Biochemist: The feature that catches my eye on this target is a tryptophan in a loop, with acidic residues on both sides of it. An exposed aromatic ringed by negative charge asks a binder for two kinds of chemistry at once. The protein is a DUF2442 domain-containing protein from Bacteroidota, and the binder is a 64-residue minibinder. Here are the two chains.

Target sequence: MGENTRAKDKGEKRKNHQKNVNLQVVTAKWIEGYKIQIGFNDVSQQLVDFGPYLATHSHPYIDPYKELDQFKTFHIDRGNLVWGEDWDMIFPTWKLHRGYL

Starting binder: MRPAAVFYENLTVEEEERFAEELKKAGAERVFINPDNKKIVFKADPENEEVLKVIREIEQASNQ

A model of the two together, with the target as the first chain:
């Protein structure tokens, strides 16, 4: 299996090359309200508003993060933007990357 | 033991519930189905081969 030892085209934002790049969150900064500025390993950034999702969804794992002080406890774990040590709330990275949930 | 997620594309409600139960039987804890984001989140030992087998099954079923 020598395929994994070859140099491969990586991280370009060409629509015809959205192939096996493992998109990862690398930075995250709270801005205001439920908005987080998110940086990705392809050097792109997105300002994502989590407010609409939190306003329209309910689950015991998610509901605590509707409190702003709890919302701000997000962190990055293995390339994912997550809330809670047990990943109580997590969103697919591709949705974060497109800029809306 | 650490958190993990499996994202899926095309599972029925019955399949979601069956795979969540299989994860529990394999040793995963805190299994949570989030169908709006098409994912199952859980905690497991990353070296648990029974859990890894179920993850692969979910991924295979999702690609059909």
């Amino acid at each position: 299996m020598g395929e994994n030892t070859r140099a491969k085209d990586k991280g370009e934002k060409r629509k015809n090359h959205q192939k096996n790049v493992n998109l990862q969150v690398v930075t995250a900064k709270w801005i205001e309200g439920y908005k987080i500025q998110i940086g990705f390993n392809d050097v792109s950034q997105q300002l994502v508003d989590f407010g609409p999702y939190l306003a329209t969804h309910s689950h015991p794992y998610i509901d605590p993060y509707k409190e702003l002080d709890q919302f701000k406890t997000f962190h990055i774990d293995r390339g994912n933007l997550v809330w809670g040590e047990d990943w109580d709330m997590i969103f697919p990275t591709w949705k974060l990357h497109r800029g809306y949930l | 033991m650490r958190p993990a997620a499996v994202f899926y594309e095309n599972l029925t409600v019955e399949e979601e519930e069956r795979f969540a139960e299989e994860l529990k039987k394999a040793g995963a804890e805190r299994v949570f189905i989030n169908p709006d984001n098409k994912k199952i989140v859980f905690k497991a030992d990353p070296e648990n081969e029974e859990v890894l087998k179920v993850i692969r099954e979910i991924e295979q079923a999702s690609n059909q």

Structural biologist: The tryptophan is target Trp87, between Asp86 and Asp88. Around it lie target Arg78, His57, His59, Tyr61 and a greasy stretch, Ile90, Phe91 and Pro92, with Lys95 nearby. One caution covers everything that follows: the structures and the effects on binding are all computed from models, and no experiment has tested them.

Biochemist: The starting design is our first baseline, then. Its Pro3, in strand 1, packs against target Asp86 and Trp87, and its backbone hydrogen-bonds to target Arg78. The first step is a single substitution, Pro3 to Phe. What happens?

Structural biologist: It is predicted to diminish binding, and by a large margin, so the baseline stays as it is. The model no longer places the binder reliably, which means none of Pro3's contacts can be counted on. My inference is that the bulkier phenylalanine suits this spot poorly, even with an aromatic neighbor in Trp87.

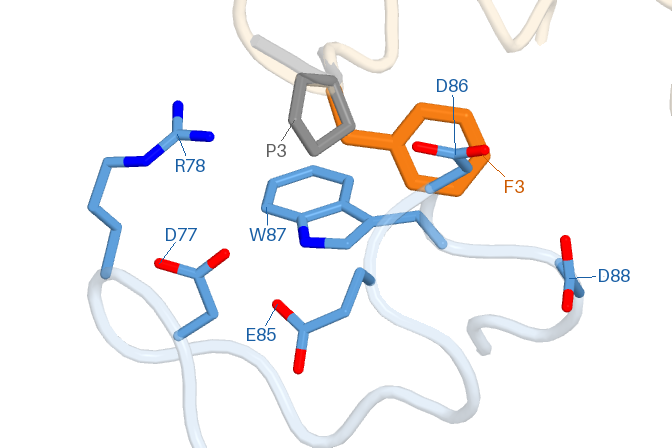
Pro3 to Phe, laid onto the earlier design's pose, with the old side chain in gray, the new one in orange and target residues including Arg78, Asp86 and Trp87 in blue. Here and below, any dashes link polar atoms that lie close in one sampled model; the discussion ignores those that don't recur across predictions.

Biochemist: Next, Lys43 in strand 3 of the binder. It packs on target Asp86 and forms a salt bridge with it. The substitution is Lys43 to Tyr, which keeps a sizeable side chain but gives up the positive charge.

Structural biologist: Predicted binding drops sharply, and the baseline is unchanged. Lysine's salt bridge to Asp86 has no dependable replacement, because the modelled complex loses its definition. The likely reason is charge: tyrosine is neutral and cannot pair ionically with an aspartate.

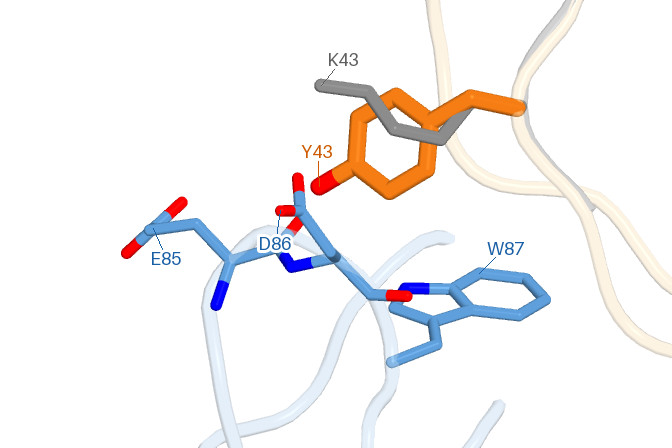
Lys43 to Tyr, laid onto the earlier design's pose, near target Glu85, Asp86 and Trp87.

Biochemist: The other basic residue facing that acidic patch is Arg30, in a binder loop. It packs on target Tyr61 and Asp86 and makes salt bridges with Asp86 and Asp88. This step changes Arg30 to His.

Structural biologist: Here too the substitution is predicted to diminish binding greatly, so Arg30 remains in the baseline. Arginine serves two aspartates at once, and with histidine the model offers no trustworthy arrangement to take over. Histidine is smaller and mostly uncharged near neutral pH, which probably makes it a weak stand-in.

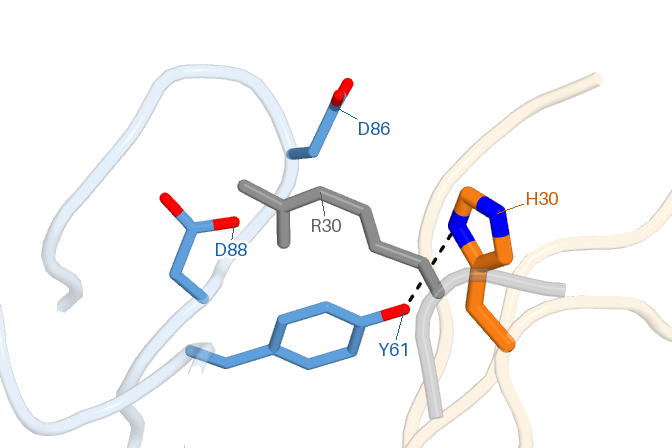
Arg30 to His, with target Tyr61, Asp86 and Asp88.

Biochemist: Back to strand 1, this time with two substitutions together: Pro3 to Trp and Ala4 to Tyr. In the baseline, Pro3 has the contacts we described, while Ala4 only grazes target Trp87.

Structural biologist: The pair is predicted to diminish binding by a wide margin, and neither change is kept. Both new side chains end up in a complex the model cannot pin down. Two large aromatics replacing two small residues may simply be too much bulk, but the step can't say how the blame divides between them.

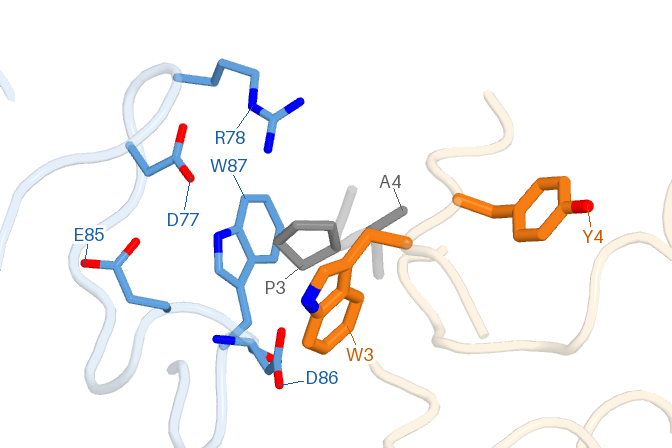
Pro3 to Trp with Ala4 to Tyr, near target Arg78, Asp86 and Trp87.

Biochemist: Position 3 comes up once more, with Pro3 to Met. Methionine is flexible and nonpolar, without a ring.

Structural biologist: A large predicted loss of binding again, and the baseline keeps Pro3. As before, its packing on target Asp86 and Trp87 and its backbone hydrogen bond to Arg78 give way to an unreliable pose. Since Phe and Met both fail alone, aromaticity doesn't look like the issue; I would infer that longer side chains in general are poorly tolerated here.

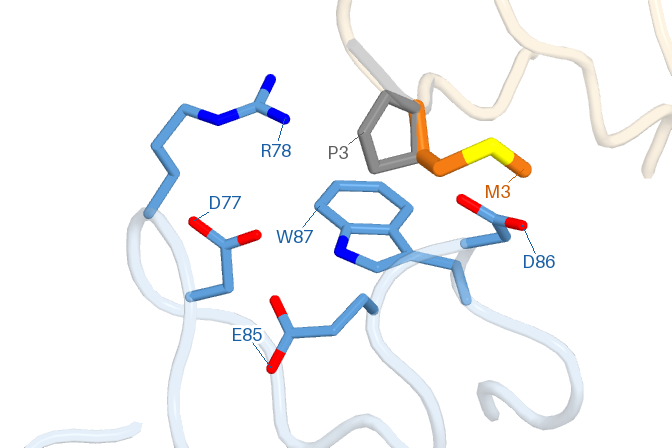
Pro3 to Met, laid onto the earlier design's pose, near target Arg78, Asp86 and Trp87.

Biochemist: Now Lys39, in strand 3. Its side chain hydrogen-bonds to the backbone of target Ile90 and also packs on that residue. The substitution is Lys39 to Ile, trading the charged group for a branched, nonpolar one.

Structural biologist: This one is predicted to boost binding strongly, and the design carrying Ile39 becomes the new baseline. The lysine's hydrogen bond is gone, but the packing on target Ile90 remains, and the backbone of binder Asp36 gains a hydrogen bond to target Lys95. A nonpolar side chain probably suits an isoleucine neighbor better than a charged one does.

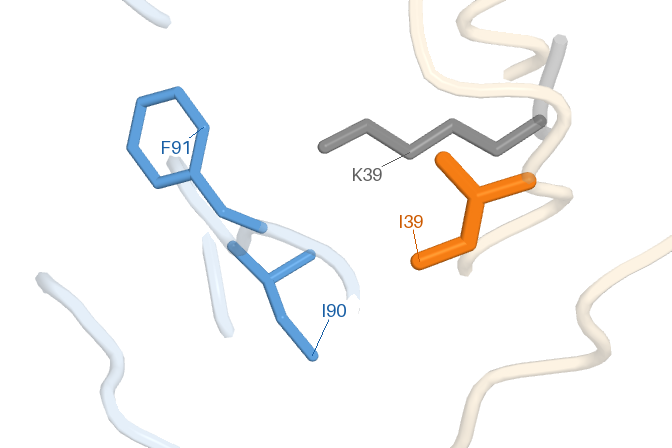
Lys39 to Ile, with target Ile90 and Phe91.

Biochemist: From that baseline, the next step makes two substitutions, Asp36 to Tyr and Val41 to Phe. Asp36 sits in a loop, packing on and hydrogen-bonding to target His57, with its backbone now bonded to Lys95. Val41, in strand 3, lies at the fringe of target Asp86, Trp87 and Ile90.

Structural biologist: Together they are predicted to diminish binding heavily, so both original residues stay. The contacts to His57 and Lys95 can no longer be relied on, as the model loses confidence in the whole arrangement. Losing aspartate's polar, charged group may contribute, but neither change is tested alone, so the cause stays open.

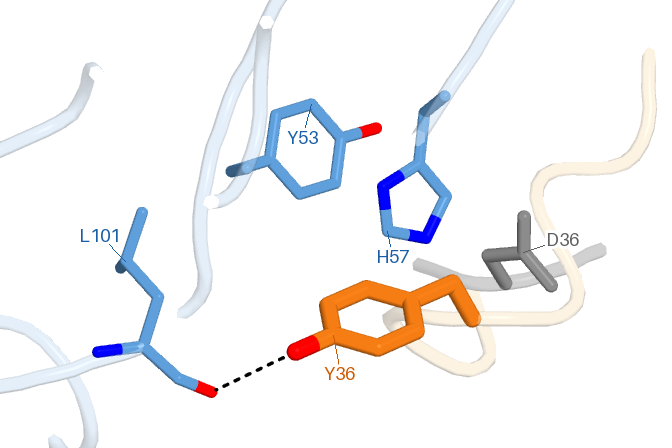
Asp36 to Tyr, with target Tyr53, His57 and Leu101.

Biochemist: Phe32, in strand 2, packs its ring on target His59 and Tyr61. The step is Phe32 to Asp, an aromatic exchanged for a small acid.

Structural biologist: Binding is predicted to diminish, clearly though less drastically than in the worst cases, and Phe32 is retained. The aspartate makes no lasting contact with the target, and the binder's pose shifts. A small charged group can't replace the packing of a ring against two aromatic residues, which is the likeliest explanation.

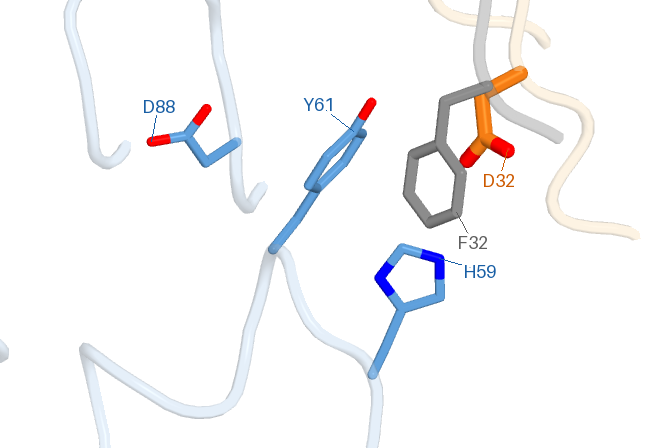
Phe32 to Asp, with target His59, Tyr61 and Asp88.

Biochemist: Another phenylalanine, Phe7 in strand 1, packs on target Pro92. Phe7 to Tyr keeps the ring and adds a hydroxyl.

Structural biologist: No real change in binding is predicted, and the baseline keeps Phe7. Tyrosine still packs on Pro92, although the pose moves somewhat. The shared aromatic ring probably accounts for the similar result.

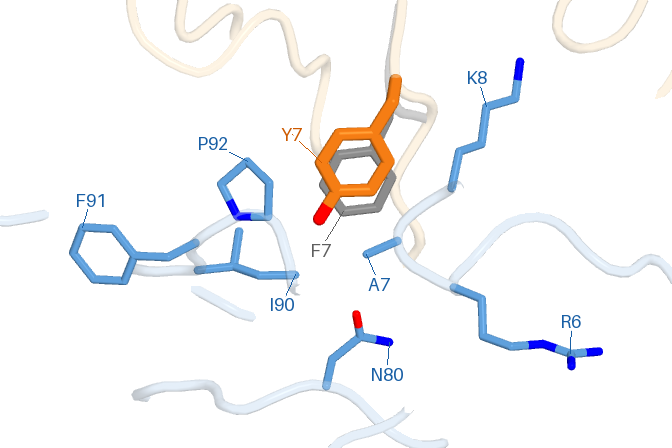
Phe7 to Tyr, with target Ile90, Phe91 and Pro92 among the residues drawn.

Biochemist: Position 39 again, now holding isoleucine against target Ile90. The substitution is Ile39 to Phe, nonpolar still but larger and aromatic.

Structural biologist: Predicted binding stays about level, so Ile39 remains in the baseline. Phe39 also packs on Ile90, and Val41 gains packing on target Trp87. Against that, the pose shifts and Asp36 loses its hydrogen bonds to His57 and Lys95. The gains and losses may offset each other.

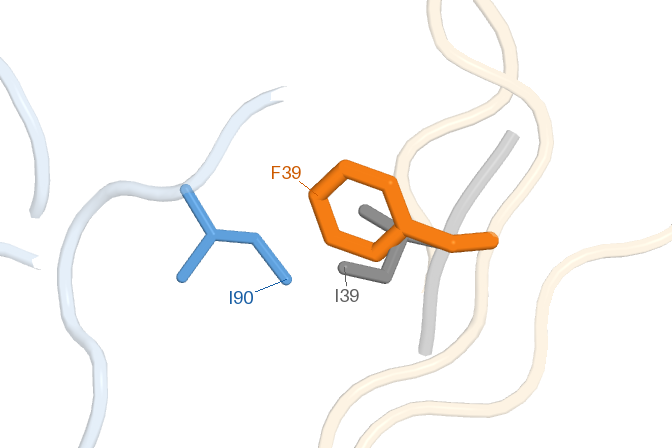
Ile39 to Phe, with target Ile90.

Biochemist: The next step pairs Phe32 to Trp with Glu59 to Arg. Phe32 is the ring on target His59 and Tyr61; Glu59 is in helix 2 and has no steady contact with the target.

Structural biologist: The pair is predicted to boost binding, a clear gain, and both substitutions enter the new baseline. Trp32 keeps the packing on His59 and Tyr61 and extends it to target Ile62, while Arg59 touches the target no more than Glu59 did. The larger aromatic surface is a reasonable explanation, but the two changes are never separated, so Arg59 could have a share.

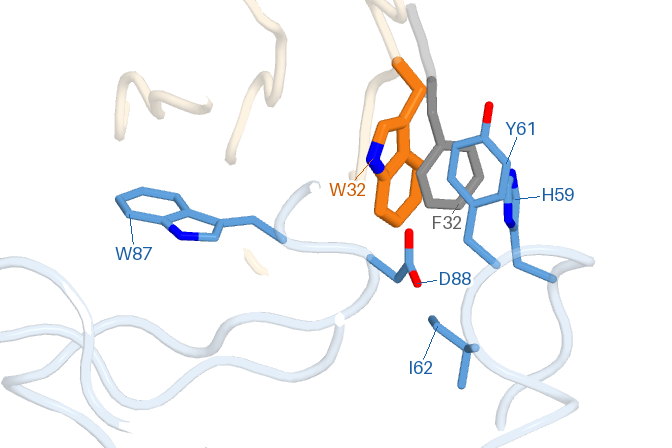
Phe32 to Trp, with target His59, Tyr61, Ile62, Trp87 and Asp88.

Biochemist: Staying in helix 2, we have Lys53 to Arg, one basic residue for another at a position without steady target contact.

Structural biologist: Predicted binding is essentially unchanged, and Lys53 stays. Arg53 makes no steady contact either. With the charge conserved and the target out of reach, there is little reason to expect a difference.

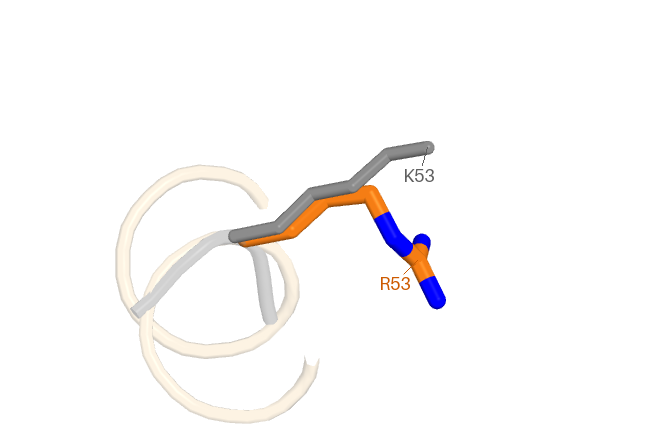
Lys53 to Arg, with no target residue close enough to be drawn.

Biochemist: Ile33 is the strand 2 neighbor of Trp32, but has no steady target contact itself. Ile33 to Val trims it slightly.

Structural biologist: This substitution is predicted to leave binding about where it was, so the baseline holds. Val33 doesn't contact the target, though the pose shifts and Trp32 picks up a hydrogen bond to target His59. The contacts don't explain why that extra bond brings no predicted benefit.

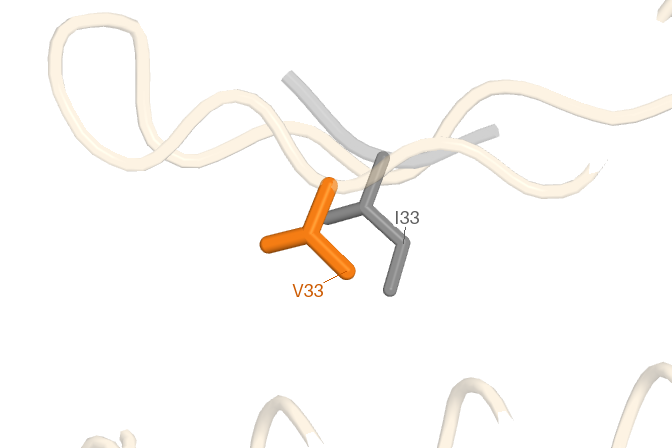
Ile33 to Val, with no target residue close enough to be drawn.

Biochemist: Position 39 returns with Ile39 to Ala, a much smaller nonpolar side chain facing target Ile90.

Structural biologist: It is predicted to boost binding, again by a clear amount, and Ala39 joins the baseline. Alanine gives up the steady packing on Ile90, yet Phe7 now packs on target Phe91. Perhaps the smaller side chain lets Phe7 settle there, though that link is only an inference.

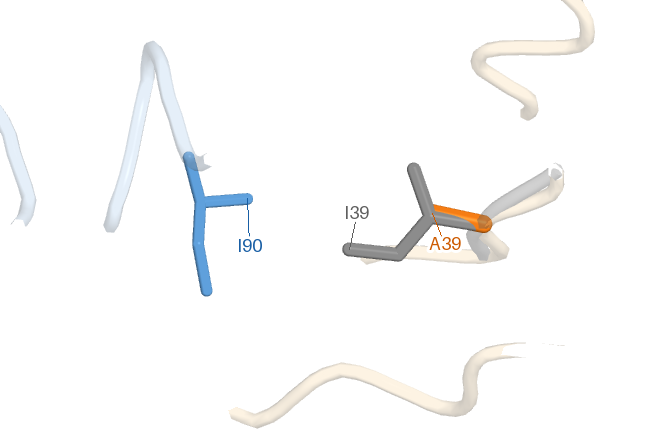
Ile39 to Ala, with target Ile90.

Biochemist: Two helix substitutions come next, Lys24 to Arg in helix 1 and Asn63 to Gln in helix 2. Neither original residue has a steady contact with the target.

Structural biologist: Together they make no appreciable difference to predicted binding, and neither is adopted. The new residues also lack steady contacts. Both swaps preserve the general chemistry, positive for positive and amide for amide, which fits the flat result.

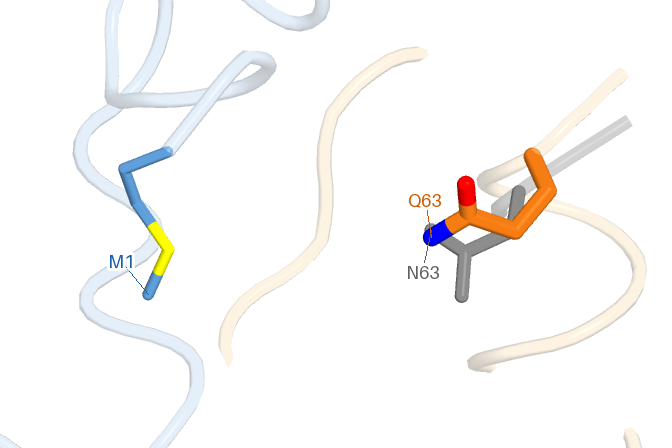
Asn63 to Gln, with target Met1.

Biochemist: Finally, Asn63 to Met, replacing the polar amide with a nonpolar side chain.

Structural biologist: Binding is predicted to hold steady, so Asn63 stays. Met63 forms no steady target contact, and the pose shifts a little. Position 63 seems to have little direct say in the interface.

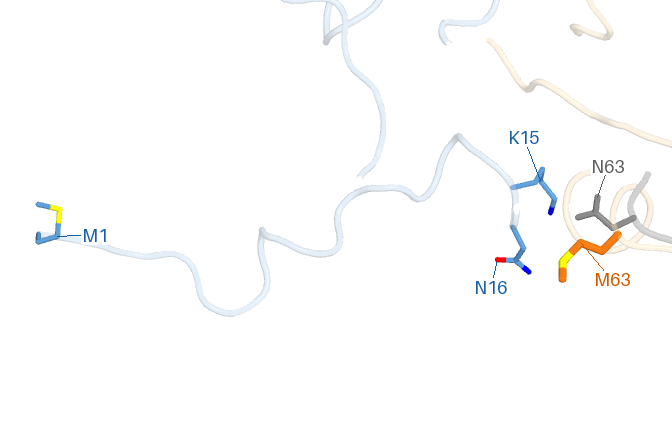
Asn63 to Met, with target Met1, Lys15 and Asn16.

Biochemist: So the best design overall is the baseline with Trp32, Ala39 and Arg59. How does it compare with the start?

Structural biologist: It is predicted to bind far better than the starting design, through a confidently modelled interface. Here is its sequence.

Final binder: MRPAAVFYENLTVEEEERFAEELKKAGAERVWINPDNKAIVFKADPENEEVLKVIREIRQASNQ

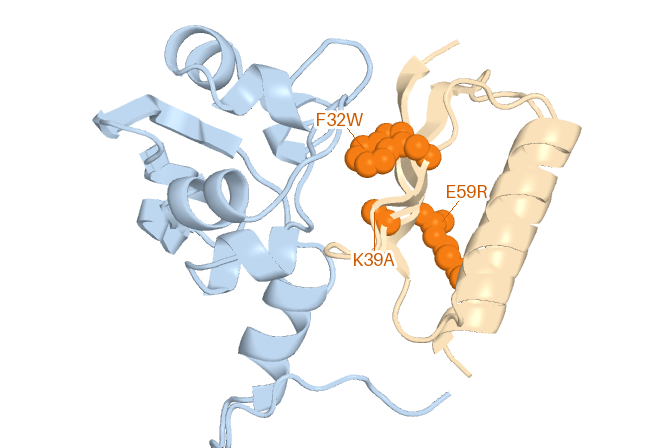
The whole final complex, target in pale blue and binder in pale orange, with the side chains that differ from the start as orange spheres.

Biochemist: What does this target want from a binder?

Structural biologist: The predictions favor positive charge facing the acidic loop: Arg30 for target Asp86 and Asp88, and Lys43 for Asp86. Neutral tyrosine at 43 and histidine at 30 both fare badly. They favor compact Pro3 beside Trp87 and Arg78, and disfavor Phe or Met there, as well as Trp when it comes with Tyr4.

At position 32, facing His59 and Tyr61, they favor a large aromatic and disfavor a small acid. Trp looks preferable to Phe, with the reservation that it arrived alongside Arg59. Position 7 wants an aromatic ring against the Ile90 to Pro92 stretch, and Phe or Tyr serves about equally.

Position 39 favors a nonpolar side chain over lysine, with small alanine ahead of isoleucine, and phenylalanine no better than isoleucine. Asp36, which reaches His57 and Lys95, is worth keeping, though its only test was combined with a change at Val41. The tested swaps at 24, 53 and 63, away from the interface, change little, so the predictions favor spending effort on the contact positions first.